Side-chain edits to an antibody Fv directed at a Xanthobacter cupin domain

An antibody approaching this site must cover exposed β-strands and loops where acidic side chains lie among small polar and hydrophobic ones. The chemical problem is to bury nonpolar surface without leaving charges unpaired. The target is an (S)-ureidoglycine aminohydrolase cupin domain-containing protein from Xanthobacter. All structures are computed, and every binding outcome is a prediction from a modeled interface, not a measurement.

Target sequence: MMPMRHRIREAAMTVRSIRFDPRPAVEAASSTTVHEWYQDRTGAFSAGFWASHPCEIAVTYEEDEFCVLIEGTVELTDASGHTETYEAGASFLIPSGFTGTWKSVTAVRKFYVVHLPKAPAAQTSTG

Starting Fv: VH: QVQLLESGAELARPGASVKLSCKASGYLFTFFKMQWVRQRPGQGLEWIGAIIPRAEYTRYSQKFKGKATLTADTSSSTASMQLSSLASEDSAVYYCARLFQGLDYWGQGTSVTVSS VL: DIQMTQSPSSLSASLGGKVTITCKANQDIIKFLAWYQHKPGKGPRLLIYYASKLFSGISSRFSGSGSGRDYSFSISNLEPEDAATYYCLQYLKSPLTFGGGTKLEIK

Structure prediction before any mutation:
């Protein structure tokens, strides 16, 4: 942590790589645990680690999400009812616009990277 | 403990604007979508819209486009909704709620009364 | 948009009894249906999610079932504090949509 007297100048600060811990445990009192290790200045890009107990979640993805499954089994079911199953070690991407379900068949741990496509910054003509 | 604490009751004149707030605690605010729901007197629950706090990415019910504006301040873990051009039909109780497995945690509600 | 039809709109029932409330979606919501209790002056309370799973801390007197488009919710061994309005919610996709509500009175 930088000393208080250097916070504004930041001449000694260096942009550095960020280490993620791939093994944070799910907290006993929670159905999920998330450790977001990086978020860019805009909030549109972030990366971290997520874990859950077995669960089934309805999802509608506004973002693209790249996943590396560290532990467990996931079933992703799309709007047509097609299901893909991913096991530990799998890499997969959930593209923006995906609607369906995420099922953690077992306890799950994953590394994630998300990119949220730019929201319409200007008010659109459509109401 | 997950908690959503909403701002206090609002009394406003027609044509005015109000800004309602919802302070989250007990979870990572930026990771979950926040939803807004209203209930007019004698009516059921009605979805207004949603926000992804980390980027203020929003979705609105068609009925509330131009009426509601959702924002979030990640540094204070606070979601906000501005209601503009208030009319008597905007008098209602307004709730924030977190989306995960359904709307699992809700605020206590903020009453908005629009009177001339 | 997914429309939810909840019935009945109101109920009266006796202490210790059982009531059943239904919600029907106009399309398959694959069990992404929740049930809420709402009392005046308080925020809604989640009772059941994913059609049949009890939320943490909720009494097993509450139950839910169903699949596809048709869902049911029941309260057994009715207690005075069960007097409230109950809502279903589909949360498969936006816009999120509620049933019209059921006002339960305990006699």
């Amino acid at each position: 942590m930088m000393p208080m007297r250097h916070r504004i100048r930041e001449a000694a600060m260096t942009v550095r790589s960020i280490r993620f811990d791939p093994r944070p445990a799910v907290e006993a009192a929670s159905s999920t645990t998330v450790h977001e290790w990086y978020q860019d200045r805009t909030g549109a890009f972030s990366a971290g680690f997520w874990a859950s107990h077995p669960c089934e979640i309805a999802v509608t993805y506004e973002e693209d999400e790249f996943c590396v499954l560290i532990e467990g089994t996931v079933e992703l079911t799309d709007a047509s009812g097609h299901t893909e199953t991913y096991e530990a070690g799998a890499s997969f991407l959930i593209p923006s616009g995906f609607t369906g379900t995420w099922k953690s068949v077992t306890a799950v741990r994953k590394f994630y990277v998300v990119h949220l496509p730019k929201a319409p910054a200007a008010q659109t003509s459509t109401g | 403990q997950v908690q959503l604490l909403e701002s206090g009751a609002e009394l406003a004149r027609p044509g005015a604007s109000v800004k309602l707030s919802c302070k989250a605690s007990g979870y990572l605010f930026t990771f979950f979508k926040m939803q807004w729901v209203r209930q007019r007197p004698g009516q059921g629950l009605e979805w207004i819209g949603a926000i992804i706090p980390r980027a203020e990415y929003t979705r609105y019910s068609q009925k509330f486009k131009g009426k509601a504006t959702l924002t979030a301040d990640t540094s204070s873990s606070t979601a906000s909704m501005q209601l503009s051009s208030l009319a008597s039909e905007d008098s209602a109780v307004y709730y924030c709620a977190r989306l995960f497995q359904g709307l699992d945690y809700w605020g206590q509600g903020t009453s908005v009364t629009v009177s001339s | 948009d997914i429309q939810m039809t909840q019935s009945p709109s109101s109920l009266s029932a006796s202490l210790g009894g059982k009531v059943t409330i239904t919600c029907k979606a106009n399309q398959d919501i694959i069990k992404f249906l929740a049930w809420y209790q709402h009392k005046p002056g308080k925020g809604p309370r989640l009772l059941i999610y994913y059609a049949s799973k009890l939320f943490s801390g909720i009494s097993s007197r509450f139950s839910g079932s169903g699949s596809g488009r048709d869902y049911s919710f029941s309260i057994s061994n009715l207690e005075p504090e069960d007097a409230a309005t109950y809502y279903c919610l589909q949360y498969l996709k936006s816009p999120l949509t509620f049933g019209g509500g059921t006002k339960l009175e305990i006699k």

H: and L: mark the antibody's heavy and light chains, each numbered sequentially; unprefixed residues belong to the target. Each variant is compared with the parent sequence, the best design up to that point.

Variant 1. H:A55H + H:F100M alters H:Ala55 in CDR-H2, which rests on Leu116, and H:Phe100 in CDR-H3, which covers Thr32 and Ile57. So edited, the Fv is predicted to bind less strongly. No reliable pose emerges; crowding by histidine or loss of the flat ring could be responsible.

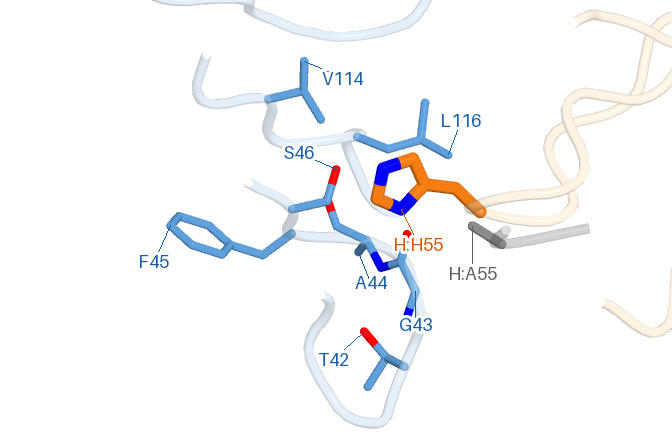
H:A55H overlaid on the parent pose near Gly43 and Leu116, with the old side chain gray, the new one orange and target residues blue. The close-ups each come from a single predicted structure, whose polar contacts are dashed; the text counts only contacts that most of the models share.

Variant 2. H:R54Y + L:Y50M replaces H:Arg54, which pairs with Glu36 and contacts Gly43, and L:Tyr50 in CDR-L2, which hydrogen-bonds to Glu56. Calculations indicate that the pair disfavors complex formation. The binding mode is unresolved, but neither replacement can reproduce the original interaction with a glutamate.

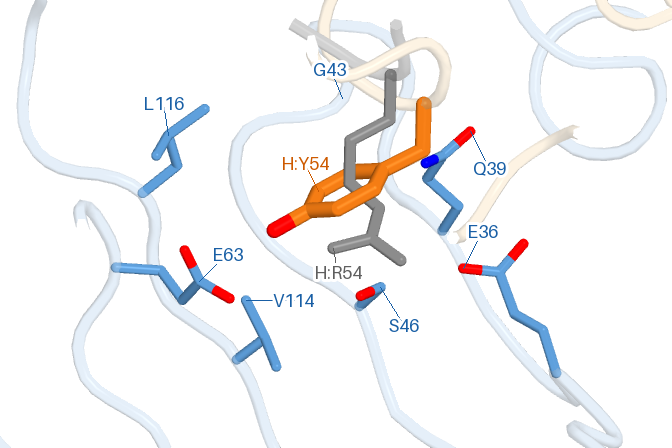
H:R54Y near Glu36, Gly43 and Glu63.

Variant 3. H:K33N + L:K93T removes two lysines: H:Lys33 in CDR-H1 hydrogen-bonds to the Thr60 backbone, while L:Lys93 in CDR-L3 has no stable contact. Predicted engagement fades. The model cannot place this variant with confidence, although asparagine may be too short to reach Thr60.

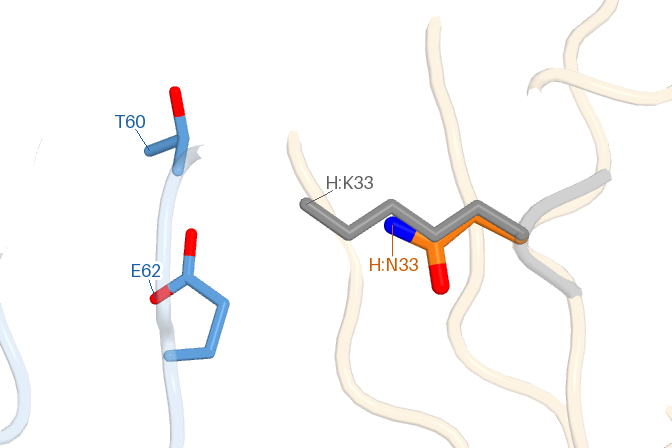
H:K33N beside Thr60 and Glu62.

Variant 4. H:T30R + H:F31W changes neighbors in CDR-H1. H:Thr30 only grazes Glu36 and Gln39, and H:Phe31 lies against Val34, Trp50 and Tyr112. Versus the parent sequence, this variant is predicted to be the stronger binder. H:Arg30 forms a salt bridge with Glu36, H:Trp31 covers Val34 and Tyr112, and H:Arg54 now pairs with Glu63. The added ion pair and larger ring may both help, though their effects are not separated. Both edits are carried forward.

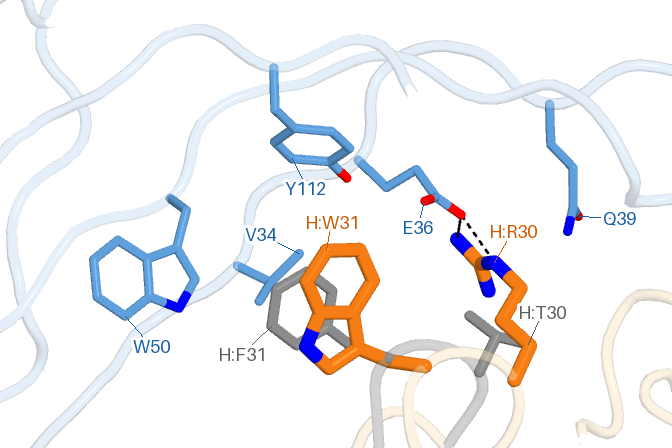
H:T30R + H:F31W with Val34, Glu36, Trp50 and Tyr112.

Variant 5. H:R30I + H:R54E replaces the arginines paired with Glu36 and Glu63, respectively. The computed outcome is strongly negative for binding. No dependable pose is found. Removing both cations and introducing a carboxylate plausibly sets up repulsion from this acidic surface.

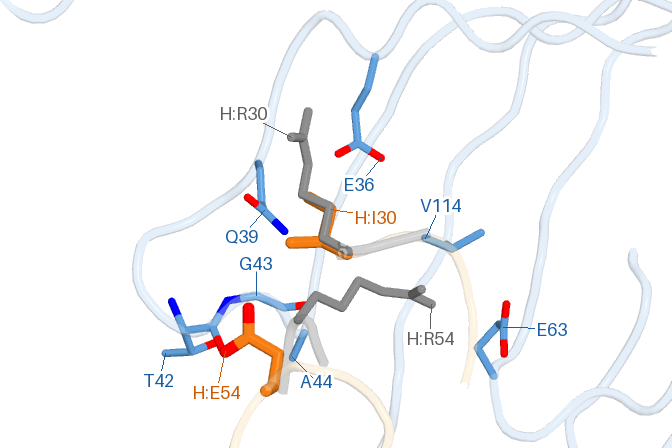
H:R30I + H:R54E overlaid on the parent pose near Glu36 and Glu63.

Variant 6. H:I52V + L:K53L shortens H:Ile52 in CDR-H2, which contacts Glu62 and Leu116, and neutralizes L:Lys53 in CDR-L2, at the margin of Glu56. With these edits, the Fv is expected to bind much less strongly. Its placement is uncertain, and the modest original contacts do not readily explain so large a loss.

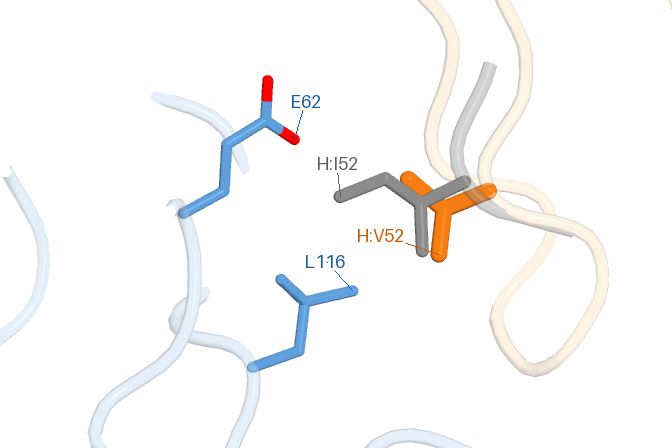
H:I52V beside Glu62 and Leu116.

Variant 7. H:I52Y + L:F32L enlarges the same isoleucine and replaces L:Phe32 in CDR-L1, which lies over Ala58 and Gly100. Calculations indicate that complex formation is strongly disfavored. Without a trustworthy pose, crowding by tyrosine cannot be distinguished from loss of a ring suited to the flat surface at glycine.

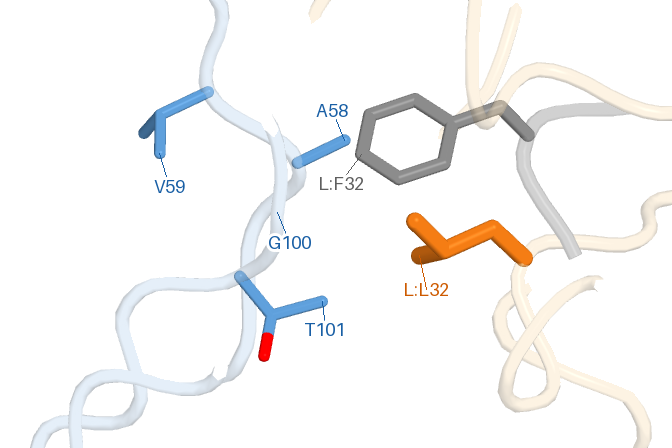
L:F32L near Ala58 and Gly100.

Variant 8. H:R54G + L:Y50F removes the arginine contacting Gly43 and Glu63, and the hydroxyl of L:Tyr50, which now rests on Ala58 and Thr101. Modeled engagement fades sharply. No clear binding mode remains; the lost salt bridge, a looser CDR-H2 or the missing hydroxyl could each contribute.

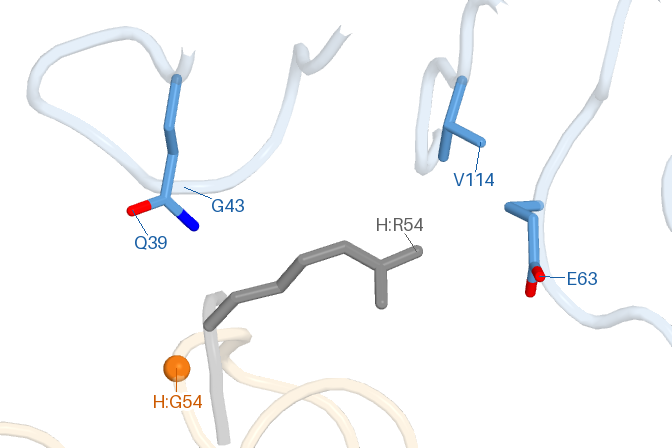
H:R54G near Gly43 and Glu63.

Variant 9. L:Y50L alone exchanges the ring over Ala58 and Thr101 for a branched aliphatic group. Against the parent sequence, it is predicted to be the stronger binder. L:Leu50 fits along Glu56, Ile57 and Ala58, and elsewhere H:Trp31 gains a hydrogen bond to Tyr112. The compact side chain may seat more closely on this strand, letting the whole Fv settle. The edit is retained.

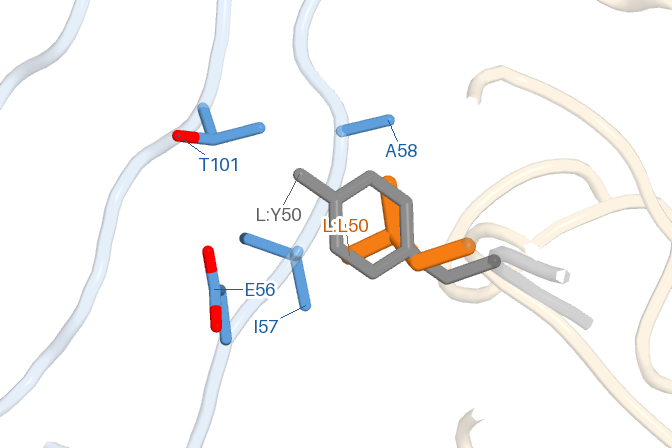
L:Y50L with Glu56, Ile57, Ala58 and Thr101.

Variant 10. H:Q101M + L:L96Y changes H:Gln101 in CDR-H3, which only brushes Ser31 and Ile57, and L:Leu96 in CDR-L3, which has no persistent target contact. The computed outcome is positive for binding. H:Met101 packs against Ile57, while L:Tyr96 also stays clear of the target. Methionine plausibly suits isoleucine better than a polar amide does, but an indirect contribution from tyrosine cannot be excluded. Both edits enter the parent sequence.

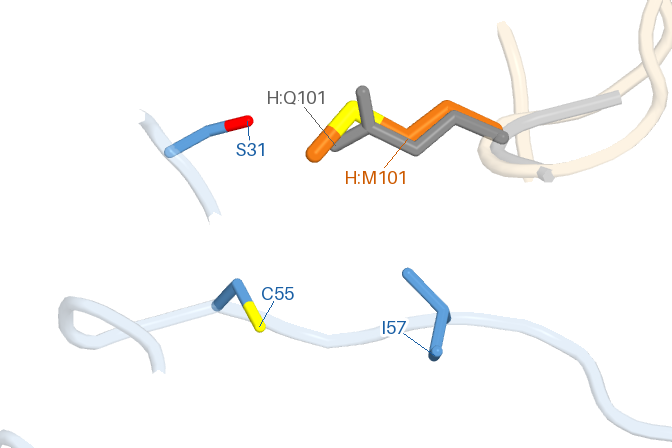
H:Q101M beside Ser31 and Ile57.

Variant 11. H:K33N alone replaces a lysine that now both hydrogen-bonds to the Thr60 backbone and pairs with Glu62. The edited Fv is predicted to bind less strongly. H:Asn33 makes no lasting target contact, suggesting that this position needs lysine's reach and charge.

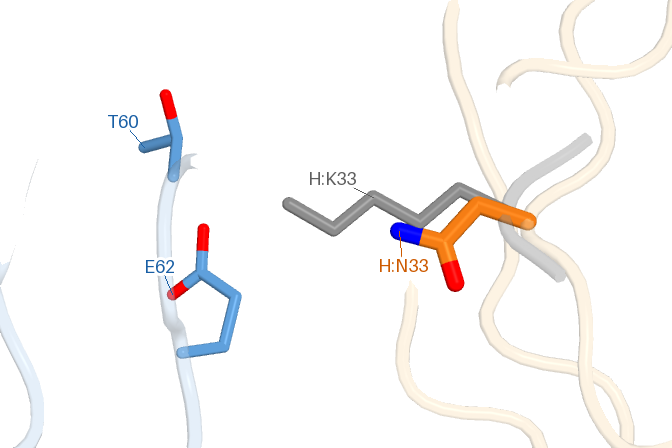
H:K33N with Thr60 and Glu62.

Variant 12. H:K33L + H:R59M replaces that lysine together with H:Arg59 in CDR-H2, the other cation paired with Glu62. Calculations indicate that the combination strongly disfavors complex formation. H:Leu33 loses touch with the target, and H:Met59 merely lies against Glu62. The carboxylate is probably left covered but uncompensated.

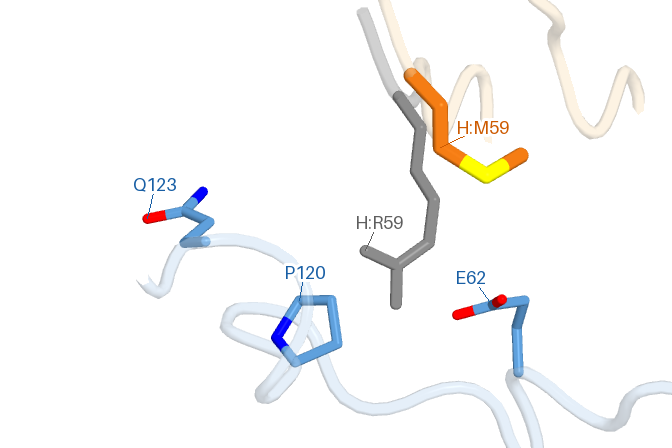
H:R59M near Glu62, Pro120 and Gln123.

Variant 13. H:Y57L replaces the CDR-H2 ring that spans Glu62, Leu116 and Ala119. Predicted engagement remains about steady. H:Leu57 keeps only the Glu62 contact, so packing on the other two residues appears to add little. The parent sequence is unchanged.

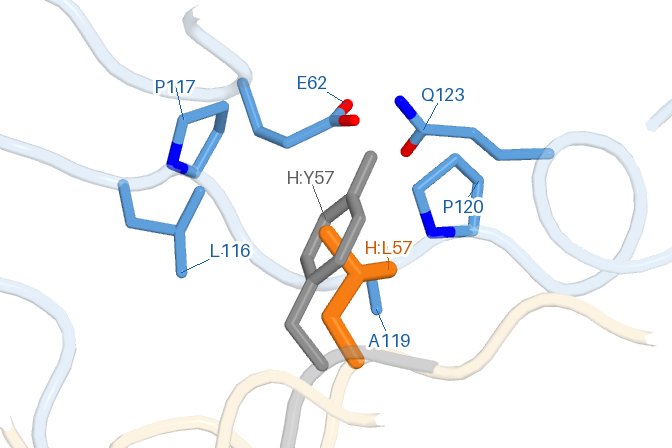
H:Y57L near Glu62, Leu116 and Ala119.

Variant 14. H:Y57R puts a cation in place of the same tyrosine. Versus the parent sequence, it is predicted to be an about equally good binder. H:Arg57 lies along Leu116 and Ala119 and hydrogen-bonds to the Pro117 backbone, but forms no salt bridge with Glu62. The new bond may simply offset lost ring packing. Tyrosine is kept.

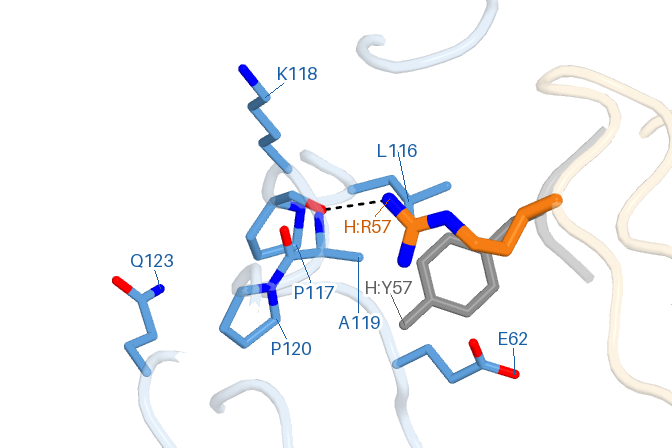
H:Y57R with Glu62, Leu116, Pro117 and Ala119.

Variant 15. H:F100S + L:K53M removes the ring on Thr32 and Ile57 and the lysine that now forms a salt bridge with Glu56. The computed outcome is negative for binding. H:Ser100 only skims Ala58, and L:Met53 scarcely reaches Glu56. Lost hydrophobic cover and lost charge pairing are both plausible causes.

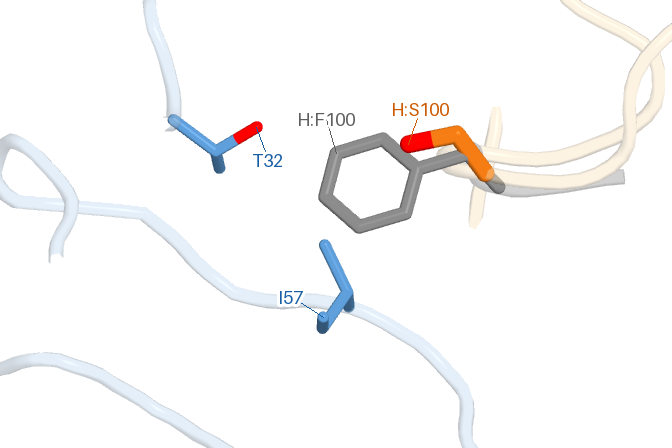
H:F100S near Thr32 and Ile57.

Variant 16. L:L50F places a ring where leucine contacts Glu56, Ile57 and Ala58. With this edit, the Fv is expected to bind much less strongly. L:Phe50 lies on Ala58 and Thr101, as tyrosine did, and gives up Glu56 and Ile57. Shape therefore seems to matter more here than hydrophobicity alone.

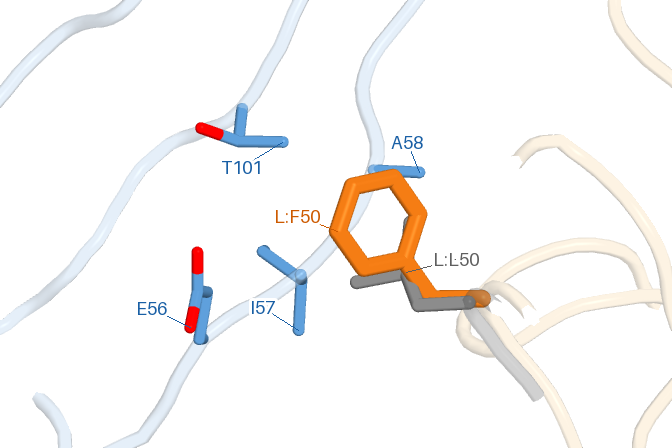
L:L50F with Glu56, Ile57, Ala58 and Thr101.

Variant 17. H:Y57H + L:L50D replaces the tyrosine on Glu62, Leu116 and Ala119 and the leucine on Glu56, Ile57 and Ala58. Calculations indicate that complex formation is strongly disfavored. No credible pose is obtained. Because H:57 tolerates other residues, an aspartate facing Glu56 is the likelier cause, although neither edit is isolated.

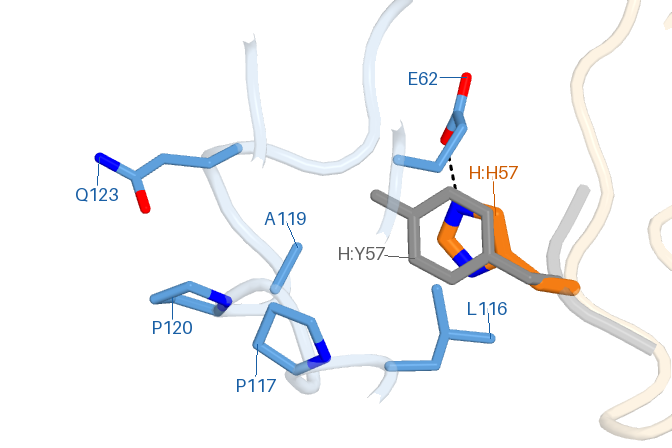
H:Y57H near Glu62, Leu116 and Ala119.

The best design overall is variant 10, carrying H:T30R + H:F31W + H:Q101M + L:Y50L + L:L96Y. It is predicted to bind far better than the starting Fv, with moderate confidence in the modeled interface.

Final Fv: VH: QVQLLESGAELARPGASVKLSCKASGYLFRWFKMQWVRQRPGQGLEWIGAIIPRAEYTRYSQKFKGKATLTADTSSSTASMQLSSLASEDSAVYYCARLFMGLDYWGQGTSVTVSS VL: DIQMTQSPSSLSASLGGKVTITCKANQDIIKFLAWYQHKPGKGPRLLIYLASKLFSGISSRFSGSGSGRDYSFSISNLEPEDAATYYCLQYLKSPYTFGGGTKLEIK

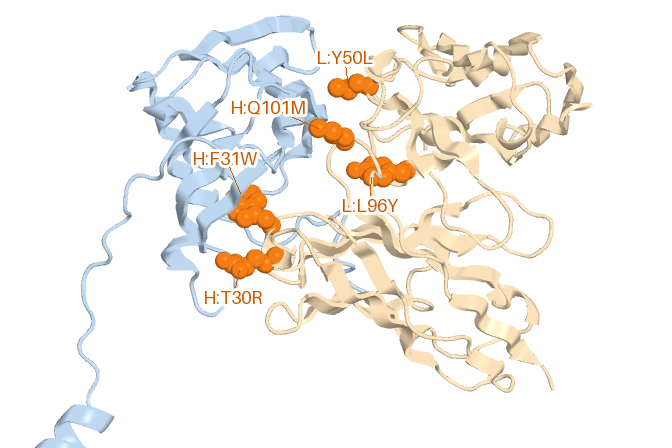
The final complex, with the target pale blue, the binder pale orange and side chains that differ from the start shown as orange spheres.

The predictions favor a binder that meets the target's glutamates with long cationic side chains: H:Arg30 at Glu36, H:Arg54 at Glu63, H:Lys33 and H:Arg59 at Glu62, and L:Lys53 at Glu56. Of these, only H:Lys33, which also reaches the Thr60 backbone, is supported by a single edit.

Between these charges, the models favor closely fitted nonpolar groups. The clearest preference is for leucine over an aromatic ring at L:50, along Glu56, Ile57 and Ala58. Paired edits are consistent with tryptophan at H:31 over Val34 and Tyr112, phenylalanine at H:100 and methionine at H:101 on Ile57, isoleucine at H:52 against Glu62, and phenylalanine at L:32 over Ala58 and Gly100. H:57 is permissive, accepting tyrosine, leucine or arginine about equally. The predictions argue against removing the paired cations, placing carboxylates near the target's glutamates, or putting a ring at L:50.